Client: Which surface of the target does the binder cover?

Consultant: The target is an HTH crp-type domain-containing protein from Flammeovirga, possibly just one domain of it. The modelled site is a largely hydrophobic stretch of helices and neighbouring strands, with charged residues around it. All structures and binding effects here are inferred by computation, not observed.

Client: Here is the target: MKNNIEHFIQNSFPTLPADHPLKQEFLDVGELISIDEGEFLIDLNEEMTFVPIVTNGVLKVTREDDEGNELFLYYLEYGETCTISMMYQESAVRVTAEEKSLVYKVPLTKINDWMARFPEWRDFVMHAYKVRFDGLLRAIDELAFKKMDERLINYLQKVRDIKGTDLLHISHSEIALNLNTSREVISRLLKQLEKIGKVKLGRNKVELLA

And the starting 68-residue minibinder: MSEREELKREIKEQLASLKDSAKDYPELSRLIDEIIEEIDRVESEKELHRVLMKAIDDIYEVFYRESQ

The predicted pose of the binder on its target:
């Protein structure tokens, strides 16, 4: 599947001529492999001699916590690479195929050589970092949002217990203030709770159900 | 401003946004502060690459551990 790699190179470095040393070396030094769903590309504590670049499919990157439980970190998709392997020499992560995938393996020594020689390669690597940071921000926002849902339910139940009634005379803005969040977040969460039958909403009123 | 210094600024801005979203995760917040300080001390592209590679995976690990 050499056409897959040529396509990847053209998409990644469209302004470089076909005979540019980066493109030539990229084609010459790497190995394209196919990995079936559930197979390991990299296991924990393996000596790292290559950096994988995903050209088709999806890989999953995980670690083990101190108790031996698997901890999910992130997915790798088209054009992405596992950045941790370049640092540690031995893998601190496990990389598995989430679906059948094509991976281009590039020798680690060439990766380091290219960082010194080619600004276009440095840009590619720095873009990979930006993608990872954007993914982190989205993941944290999602979990903070779910945690706020739990905080909202707990707060409403506390107010019910204090007031001694299931019908709470409180505005969305007052709830948001007490939970250190925006009115818009509270309004969205309350609508979700109403949709699943946990509350009934009225003007400046929230009635706890069930 | 050099390309390295512009990238440092952009990454620090993303880390600051991440810290703001992570207010309820004190261990993650401390890690982010340490990473920002380390980035500030970086004076070469090779060292920046090393710091960023480690930081990404460490942040993911700490976030998921602390959020469970």
């Amino acid at each position: 599947m050499k056409n897959n790699i040529e396509h990847f190179i053209q998409n990644s470095f469209p302004t470089l001529p076909a005979d540019h040393p980066l493109k030539q070396e990229f084609l010459d030094v790497g190995e394209l492999i196919s990995i079936d769903e559930g197979e390991f590309l990299i296991d924990l504590n393996e000596e790292m001699t290559f950096v994988p670049i995903v050209t088709n499919g999806v890989l999953k990157v995980t670690r083990e916590d101190d108790e031996g439980n698997e901890l999910f970190l992130y997915y790798l998709e088209y054009g992405e690479t596992c950045t941790i392997s370049m640092m540690y020499q031995e893998s601190a992560v496990r990389v598995t195929a989430e679906e059948k995938s094509l991976v281009y393996k590039v020798p680690l020594t060439k990766i380091n050589d290219w960082m010194a020689r080619f600004p276009e390669w440095r840009d590619f690597v720095m873009h990979a970092y930006k993608v990872r940071f954007d993914g982190l921000l989205r993941a944290i926002d999602e979990l903070a949002f779910k945690k706020m849902d739990e905080r909202l339910i707990n707060y409403l139940q506390k107010v019910r217990d204090i007031k001694g009634t299931d019908l709470l005379h409180i505005s969305h803005s007052e709830i948001a203030l007490n939970l250190n969040t925006s009115r818009e977040v509270i309004s969205r969460l309350l609508k979700q709770l109403e949709k699943i039958g946990k509350v009934k909403l009225g003007r400046n009123k929230v009635e706890l159900l069930a | 401003m050099s390309e390295r210094e512009e990238l440092k600024r952009e990454i620090k801005e993303q880390l600051a946004s991440l810290k703001d979203s992570a207010k309820d995760y004190p261990e993650l917040s401390r890690l982010i502060d340490e990473i920002i300080e380390e980035i500030d001390r970086v004076e070469s592209e090779k060292e920046l690459h090393r710091v960023l590679m480690k930081a990404i995976d460490d942040i993911y690990e700490v976030f998921y551990r602390e959020s469970q």

Each trial mutates the reference, meaning the best binder so far. Is binding lost with p.His49Gln?

Consultant: Yes, predicted binding declines. Neither the start nor this helix 3 variant settles into a reliable pose, so contacts cannot explain why. The start remains the reference.

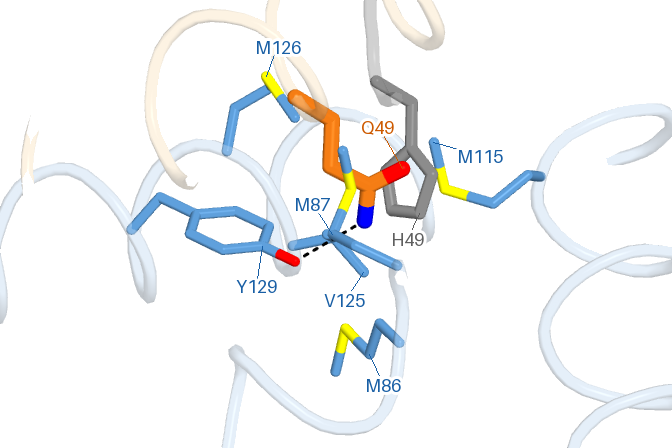
The binder's p.His49Gln near target Met86, Met87 and Tyr129, with the old side chain gray, the new one orange and target residues blue. Throughout, dashed lines are the polar contacts of just the one model drawn; only those that persist from model to model count as bonds in the text.

Client: Rate p.Ile11Phe/p.Arg50Glu/p.Tyr64Met: helps, hurts, or neutral?

Consultant: It helps, by prediction, and becomes the reference. A defined pose now appears. On helix 1, Phe11 lies against target Met126, Tyr129, Lys130 and Phe133, a patch suited to an aromatic ring. On helix 3, Glu50 touches target Met87 and Met64 meets target Leu71. The three arrive together, so none can take the credit alone.

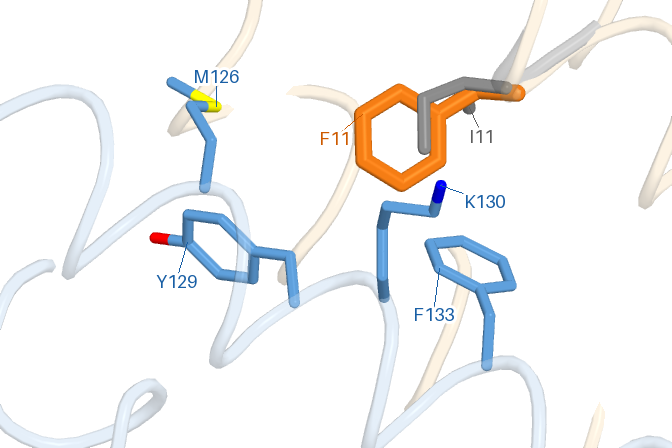
The p.Ile11Phe mutation beside target Met126, Tyr129, Lys130 and Phe133.

Client: Does p.Glu50Tyr enhance binding?

Consultant: No, computed binding is about the same, so Glu50 stays. The ring rests on target Tyr88 instead of Met87. Meanwhile, binder His49 loses its packing against target Tyr129, and binder Asp57 its salt bridge to target Arg63. Gains and losses may cancel.

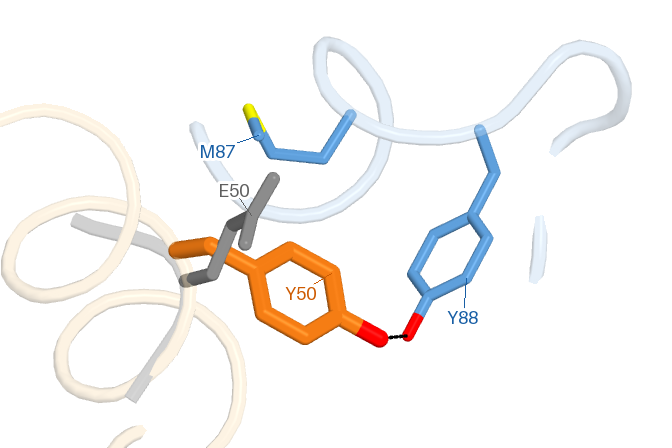
The p.Glu50Tyr mutation with target Met87 and Tyr88.

Client: Predict the consequence of p.His49Ile for target engagement.

Consultant: Probably weaker engagement, so it is dropped. In the reference, His49 nestles against target Met87 and Tyr129 and hydrogen-bonds to that tyrosine. With isoleucine, which cannot make that side-chain bond, the pose becomes uncertain. Since polar glutamine also fares worse, histidine's flat shape may matter as well.

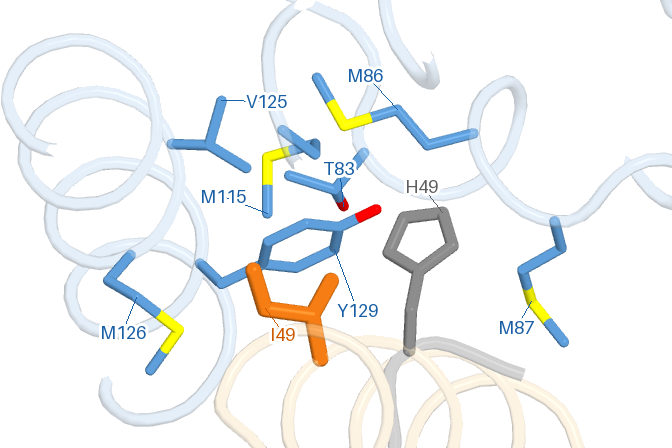
The p.His49Ile mutation among target Met86, Met87, Met115 and Tyr129.

Client: Does p.Met53Ile gain or lose affinity against the reference?

Consultant: It loses predicted affinity, and the reference stands. Met53, on helix 3, fits against target Thr83, Ile84, Met87 and Tyr129, whereas Ile53 yields no dependable pose. Isoleucine branches next to the backbone and may crowd a spot that flexible methionine can adapt to.

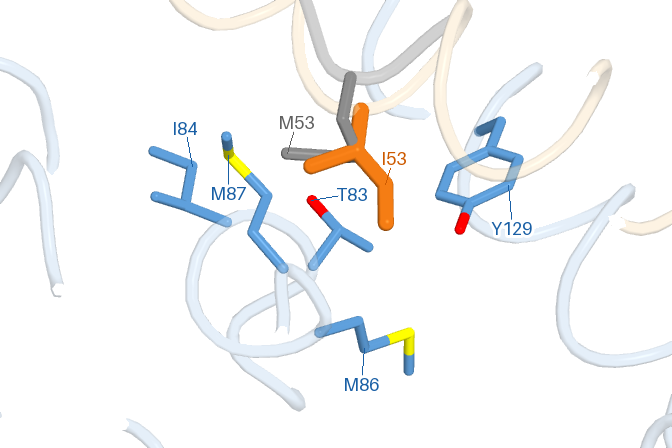
The p.Met53Ile mutation facing target Thr83, Ile84, Met87 and Tyr129.

Client: How does p.Met53Gly affect the thermodynamic favourability of binding?

Consultant: It is predicted to go up, making this the reference. Glycine gives up methionine's packing and only grazes target Ser85 and Tyr129. Binder Gln14 now packs against target Lys130 and hydrogen-bonds to its backbone, though binder Glu45 loses packing with target Arg122 and the Asp57 salt bridge goes. Removing bulk perhaps lets the helices seat better, consistent with isoleucine crowding this spot.

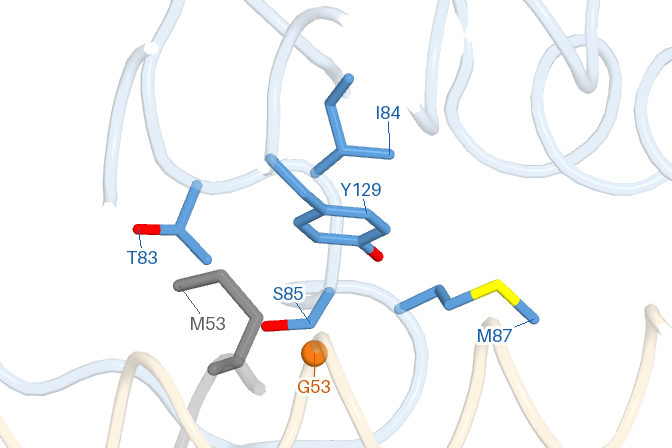
The p.Met53Gly mutation near target Ile84, Ser85, Met87 and Tyr129.

Client: Is binding lost with p.Ser21Ala?

Consultant: No, the models show a gain, and Ala21 is carried forward. This helix 1 position still touches target Ile140 but gives up serine's hydrogen bond to target Asp141. Alanine favours helices and suits a nonpolar neighbour, which may outweigh that bond.

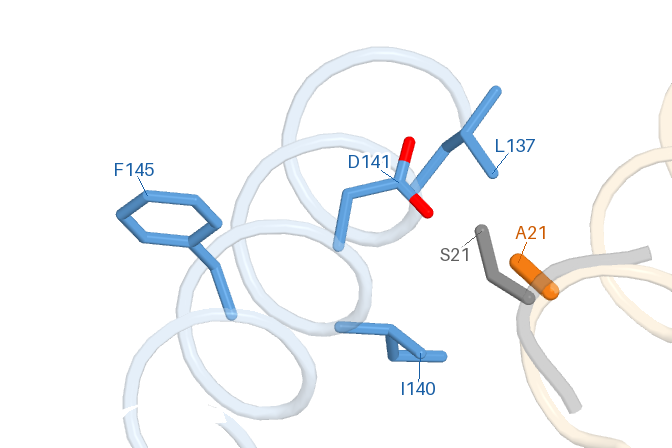
The p.Ser21Ala mutation beside target Ile140 and Asp141.

Client: How would you rate p.Leu18Val?

Consultant: It hurts predicted binding, so Leu18 stays. From helix 1, leucine spans target Phe133, Leu136 and Leu137. The shorter valine keeps both leucines but misses Phe133, which suggests that reach matters here.

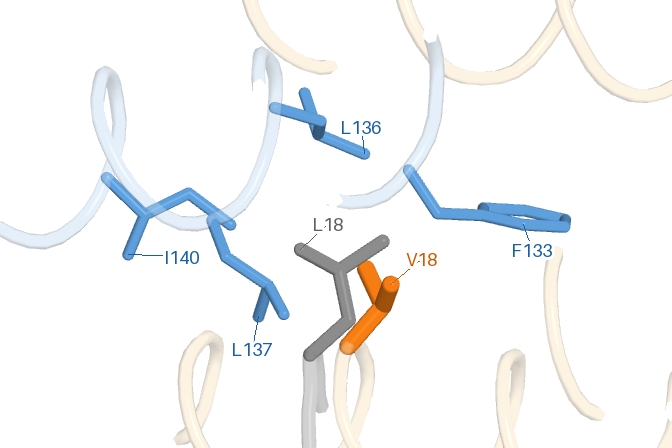
The p.Leu18Val mutation against target Phe133, Leu136 and Leu137.

Client: Does p.Asp57Leu enhance binding?

Consultant: No, modelled binding is essentially unaltered, and the reference stands. Asp57, on helix 3, hydrogen-bonds to target Tyr74 and touches Val93; leucine instead packs against target Ile84 and Tyr88. Binder His49 and Glu50 pick up target Met86 and Met87, respectively. However, binder Asp58 loses its salt bridge to target Arg63, Glu61 leaves target Leu71, and Met64 leaves target Phe72. It looks like an even trade.

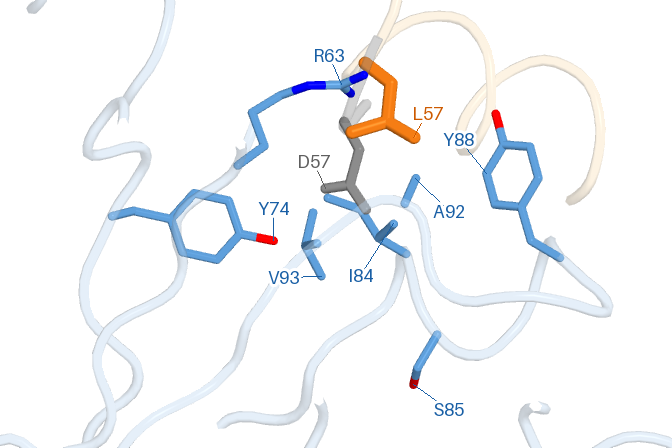
The p.Asp57Leu mutation among target Tyr74, Ile84, Tyr88 and Val93.

Client: What do you expect from p.Ile56Gly for target engagement?

Consultant: Probably much weaker engagement, so it is discarded. Ile56, on helix 3, sits against target Tyr129, Arg132 and Phe133, and with glycine no convincing pose remains. Removing that side chain likely leaves a hole in the middle of the interface and may loosen the helix.

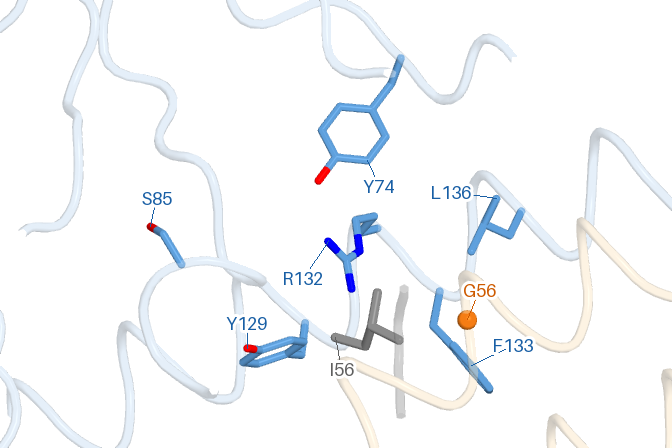
The p.Ile56Gly mutation facing target Tyr129, Arg132 and Phe133.

Client: Does p.Tyr25Gln gain or lose affinity?

Consultant: Neither; predicted affinity is roughly conserved, and Tyr25 stays. Both side chains at this loop position merely brush target Ile140, Leu143 and Lys147, so the ring seems to add little. Binder Leu28 gains contact with target Ile140, while Asp57 loses target Val93.

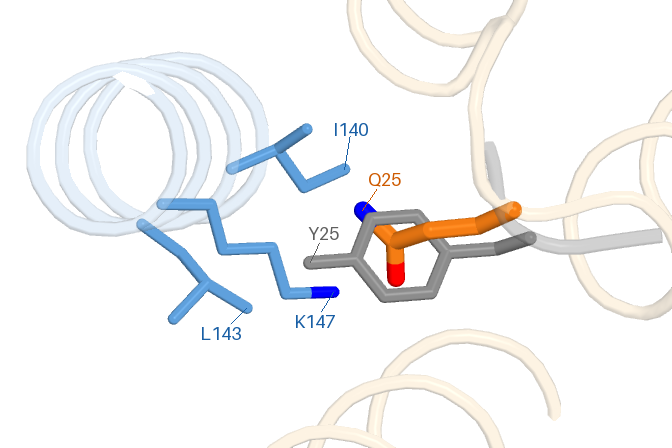
The p.Tyr25Gln mutation near target Ile140, Leu143 and Lys147.

Client: What does p.Ala22Glu do to the favourability of binding?

Consultant: It goes down sharply in the predictions, so Ala22 is kept. This helix 1 alanine only skims target Ile140, yet glutamate leaves the pose unresolved. A longer, charged side chain may fit poorly beside that isoleucine and be repelled by nearby target Asp141. A light contact need not mean spare room.

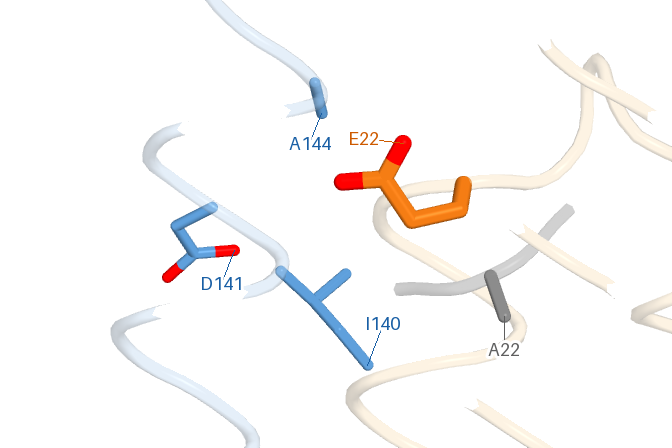
The p.Ala22Glu mutation beside target Ile140, Asp141 and Ala144.

Client: Is binding lost with p.Asp57Leu/p.Met64Arg?

Consultant: No, it is predicted to improve, and both mutations enter the reference. Leu57 gives up the bond to target Tyr74 and packs against target Arg63, Ile84, Tyr88 and Val93. Arg64 keeps methionine's contacts with target Leu71, Phe72 and Leu73, adding a hydrogen bond to the Leu73 backbone. Binder Glu45 regains packing with target Arg122, while the Asp58 salt bridge goes. Because Leu57 alone is neutral, arginine likely makes the difference, by itself or in partnership with it.

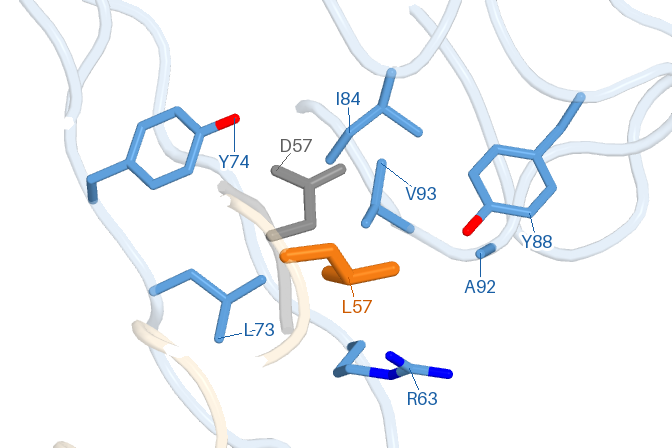
The p.Asp57Leu mutation among target Arg63, Ile84, Tyr88 and Val93.

Client: Does p.Arg4Leu help, hurt, or do neither?

Consultant: It is computed to be neutral and is not kept. Neither side chain, early in helix 1, makes lasting contact with the target. Binder Glu45 loses its packing with target Arg122, at no apparent cost.

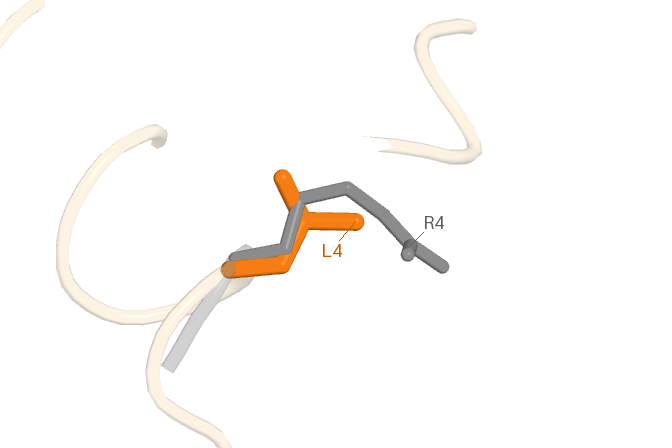
The p.Arg4Leu mutation, with no target residue close enough to show.

Client: Does p.Tyr60Phe enhance binding?

Consultant: No, it greatly reduces predicted binding, so Tyr60 stays. On helix 3, tyrosine packs against target Leu73, Tyr74, Arg132 and Leu136 and hydrogen-bonds to the backbones of the last two. Phenylalanine, lacking the hydroxyl, keeps only the leucine packing. Binder Gln14 and Ile59 also slip off target Phe133, and Glu45 loses its salt bridge to target Arg122. New contacts, including a salt bridge from binder Arg64 to target Asp65, do not compensate. The hydroxyl appears to hold the helix in position.

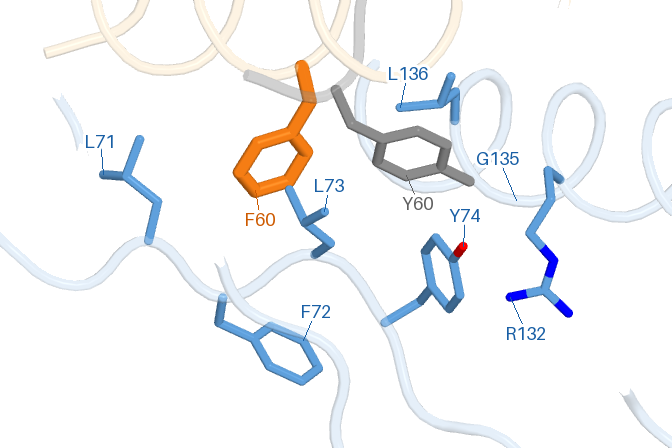
The p.Tyr60Phe mutation among target Leu73, Tyr74, Arg132 and Leu136.

Client: Predict the effect of p.Glu3Gln on engagement.

Consultant: Probably no change, and Glu3 remains. It sits at the start of helix 1, near the similarly charged target Asp123. Glutamine removes that repulsion and makes only glancing contact, while binder Glu45 loses packing with target Arg122. The like charges seem to cost little at this edge.

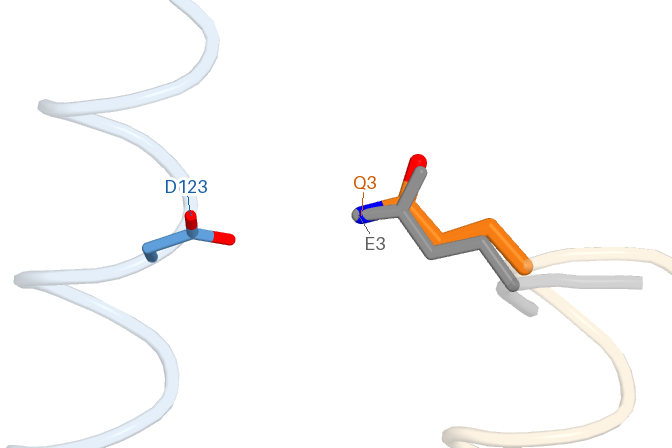
The p.Glu3Gln mutation near target Asp123.

Client: Does p.Arg64Tyr gain or lose affinity?

Consultant: It loses modelled affinity, so Arg64 is retained. Tyrosine, the starting residue here, keeps no steady hold on the target strand at Leu71, Phe72 and Leu73. Binder Tyr60 also loses both backbone hydrogen bonds and Ile59 leaves target Phe133, although Ala21 and Leu28 gain packing with target Ile140. A long, flexible chain, whether methionine or arginine, seems to follow this strand better than a rigid ring.

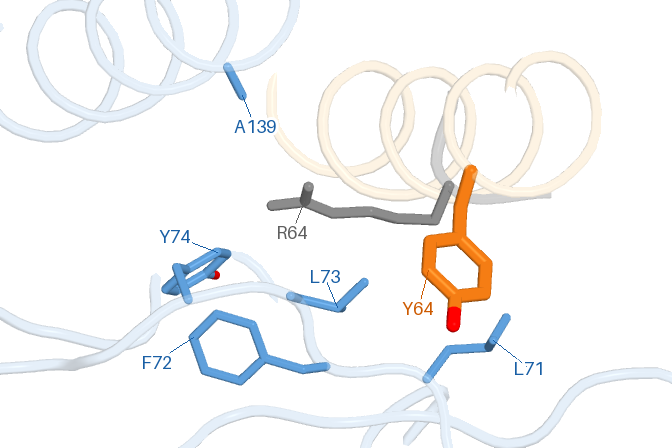
The p.Arg64Tyr mutation beside target Leu71, Phe72 and Leu73.

Client: How is the favourability of binding affected by p.Glu61Thr?

Consultant: It goes up by prediction, and the variant becomes the reference. Glu61, on helix 3, forms a salt bridge with target Arg63 and packs against it and Leu71. Threonine hydrogen-bonds to and packs against Arg63 but lets go of Leu71, and binder Glu45 loses packing with target Arg122. These contacts do not clearly explain the gain, though a short, neutral side chain may be easier to bury.

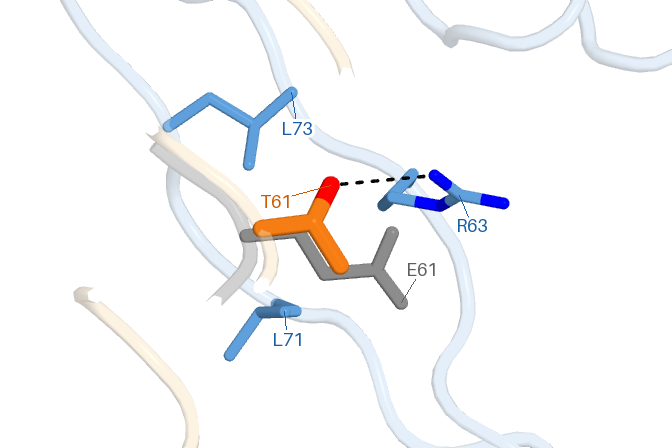
The p.Glu61Thr mutation with target Arg63, Leu71 and Leu73.

Client: Which design is best overall?

Consultant: That one, which carries p.Ile11Phe/p.Ser21Ala/p.Arg50Glu/p.Met53Gly/p.Asp57Leu/p.Glu61Thr/p.Tyr64Arg relative to the start. Its predicted binding is far better, and its interface is modelled with confidence.

Its sequence is: MSEREELKREFKEQLASLKDAAKDYPELSRLIDEIIEEIDRVESEKELHEVLGKAILDIYTVFRRESQ

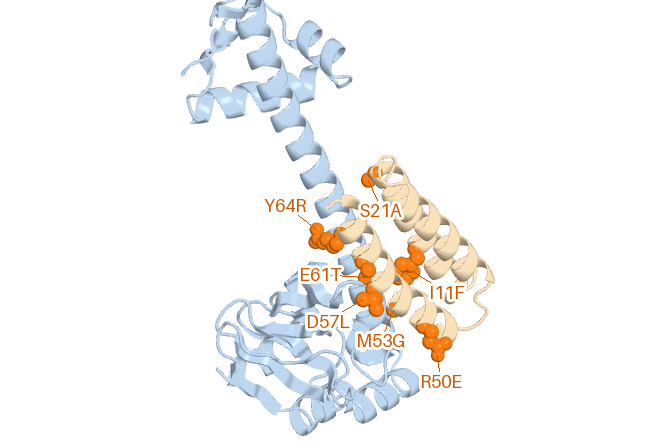
The whole final complex, with the target pale blue, the binder pale orange and side chains that differ from the start as orange spheres.

Client: So what does this target want from a binder?

Consultant: The predictions favour hydrophobic coverage of the target helix running from Met126 to Leu143. Binder Phe11, Leu15, Leu18, Leu52, Ile56 and Ile59 gather around target Phe133, and binder Phe63 extends the cover to target Ile140 and Leu143. Of these, positions 18 and 56 are tested singly, and both prefer their full-sized side chains.

They also favour binder residues that combine packing with hydrogen bonds: histidine at 49 for target Tyr129, tyrosine at 60 for the backbones of target Arg132 and Leu136, and arginine at 64 for the strand around target Leu73. Small residues suit the binder at 21, 22, 53 and 61, with glycine preferred at 53 and threonine at 61. Leucine at 57 is favoured in combination with Arg64, while the swaps tried singly at 3, 4, 25 and 50 matter little.

The models argue against trimming Leu18 or Ile56, replacing His49 with glutamine or isoleucine, and removing the Tyr60 hydroxyl. They also disfavour glutamate at 22, isoleucine at 53 and tyrosine at 64.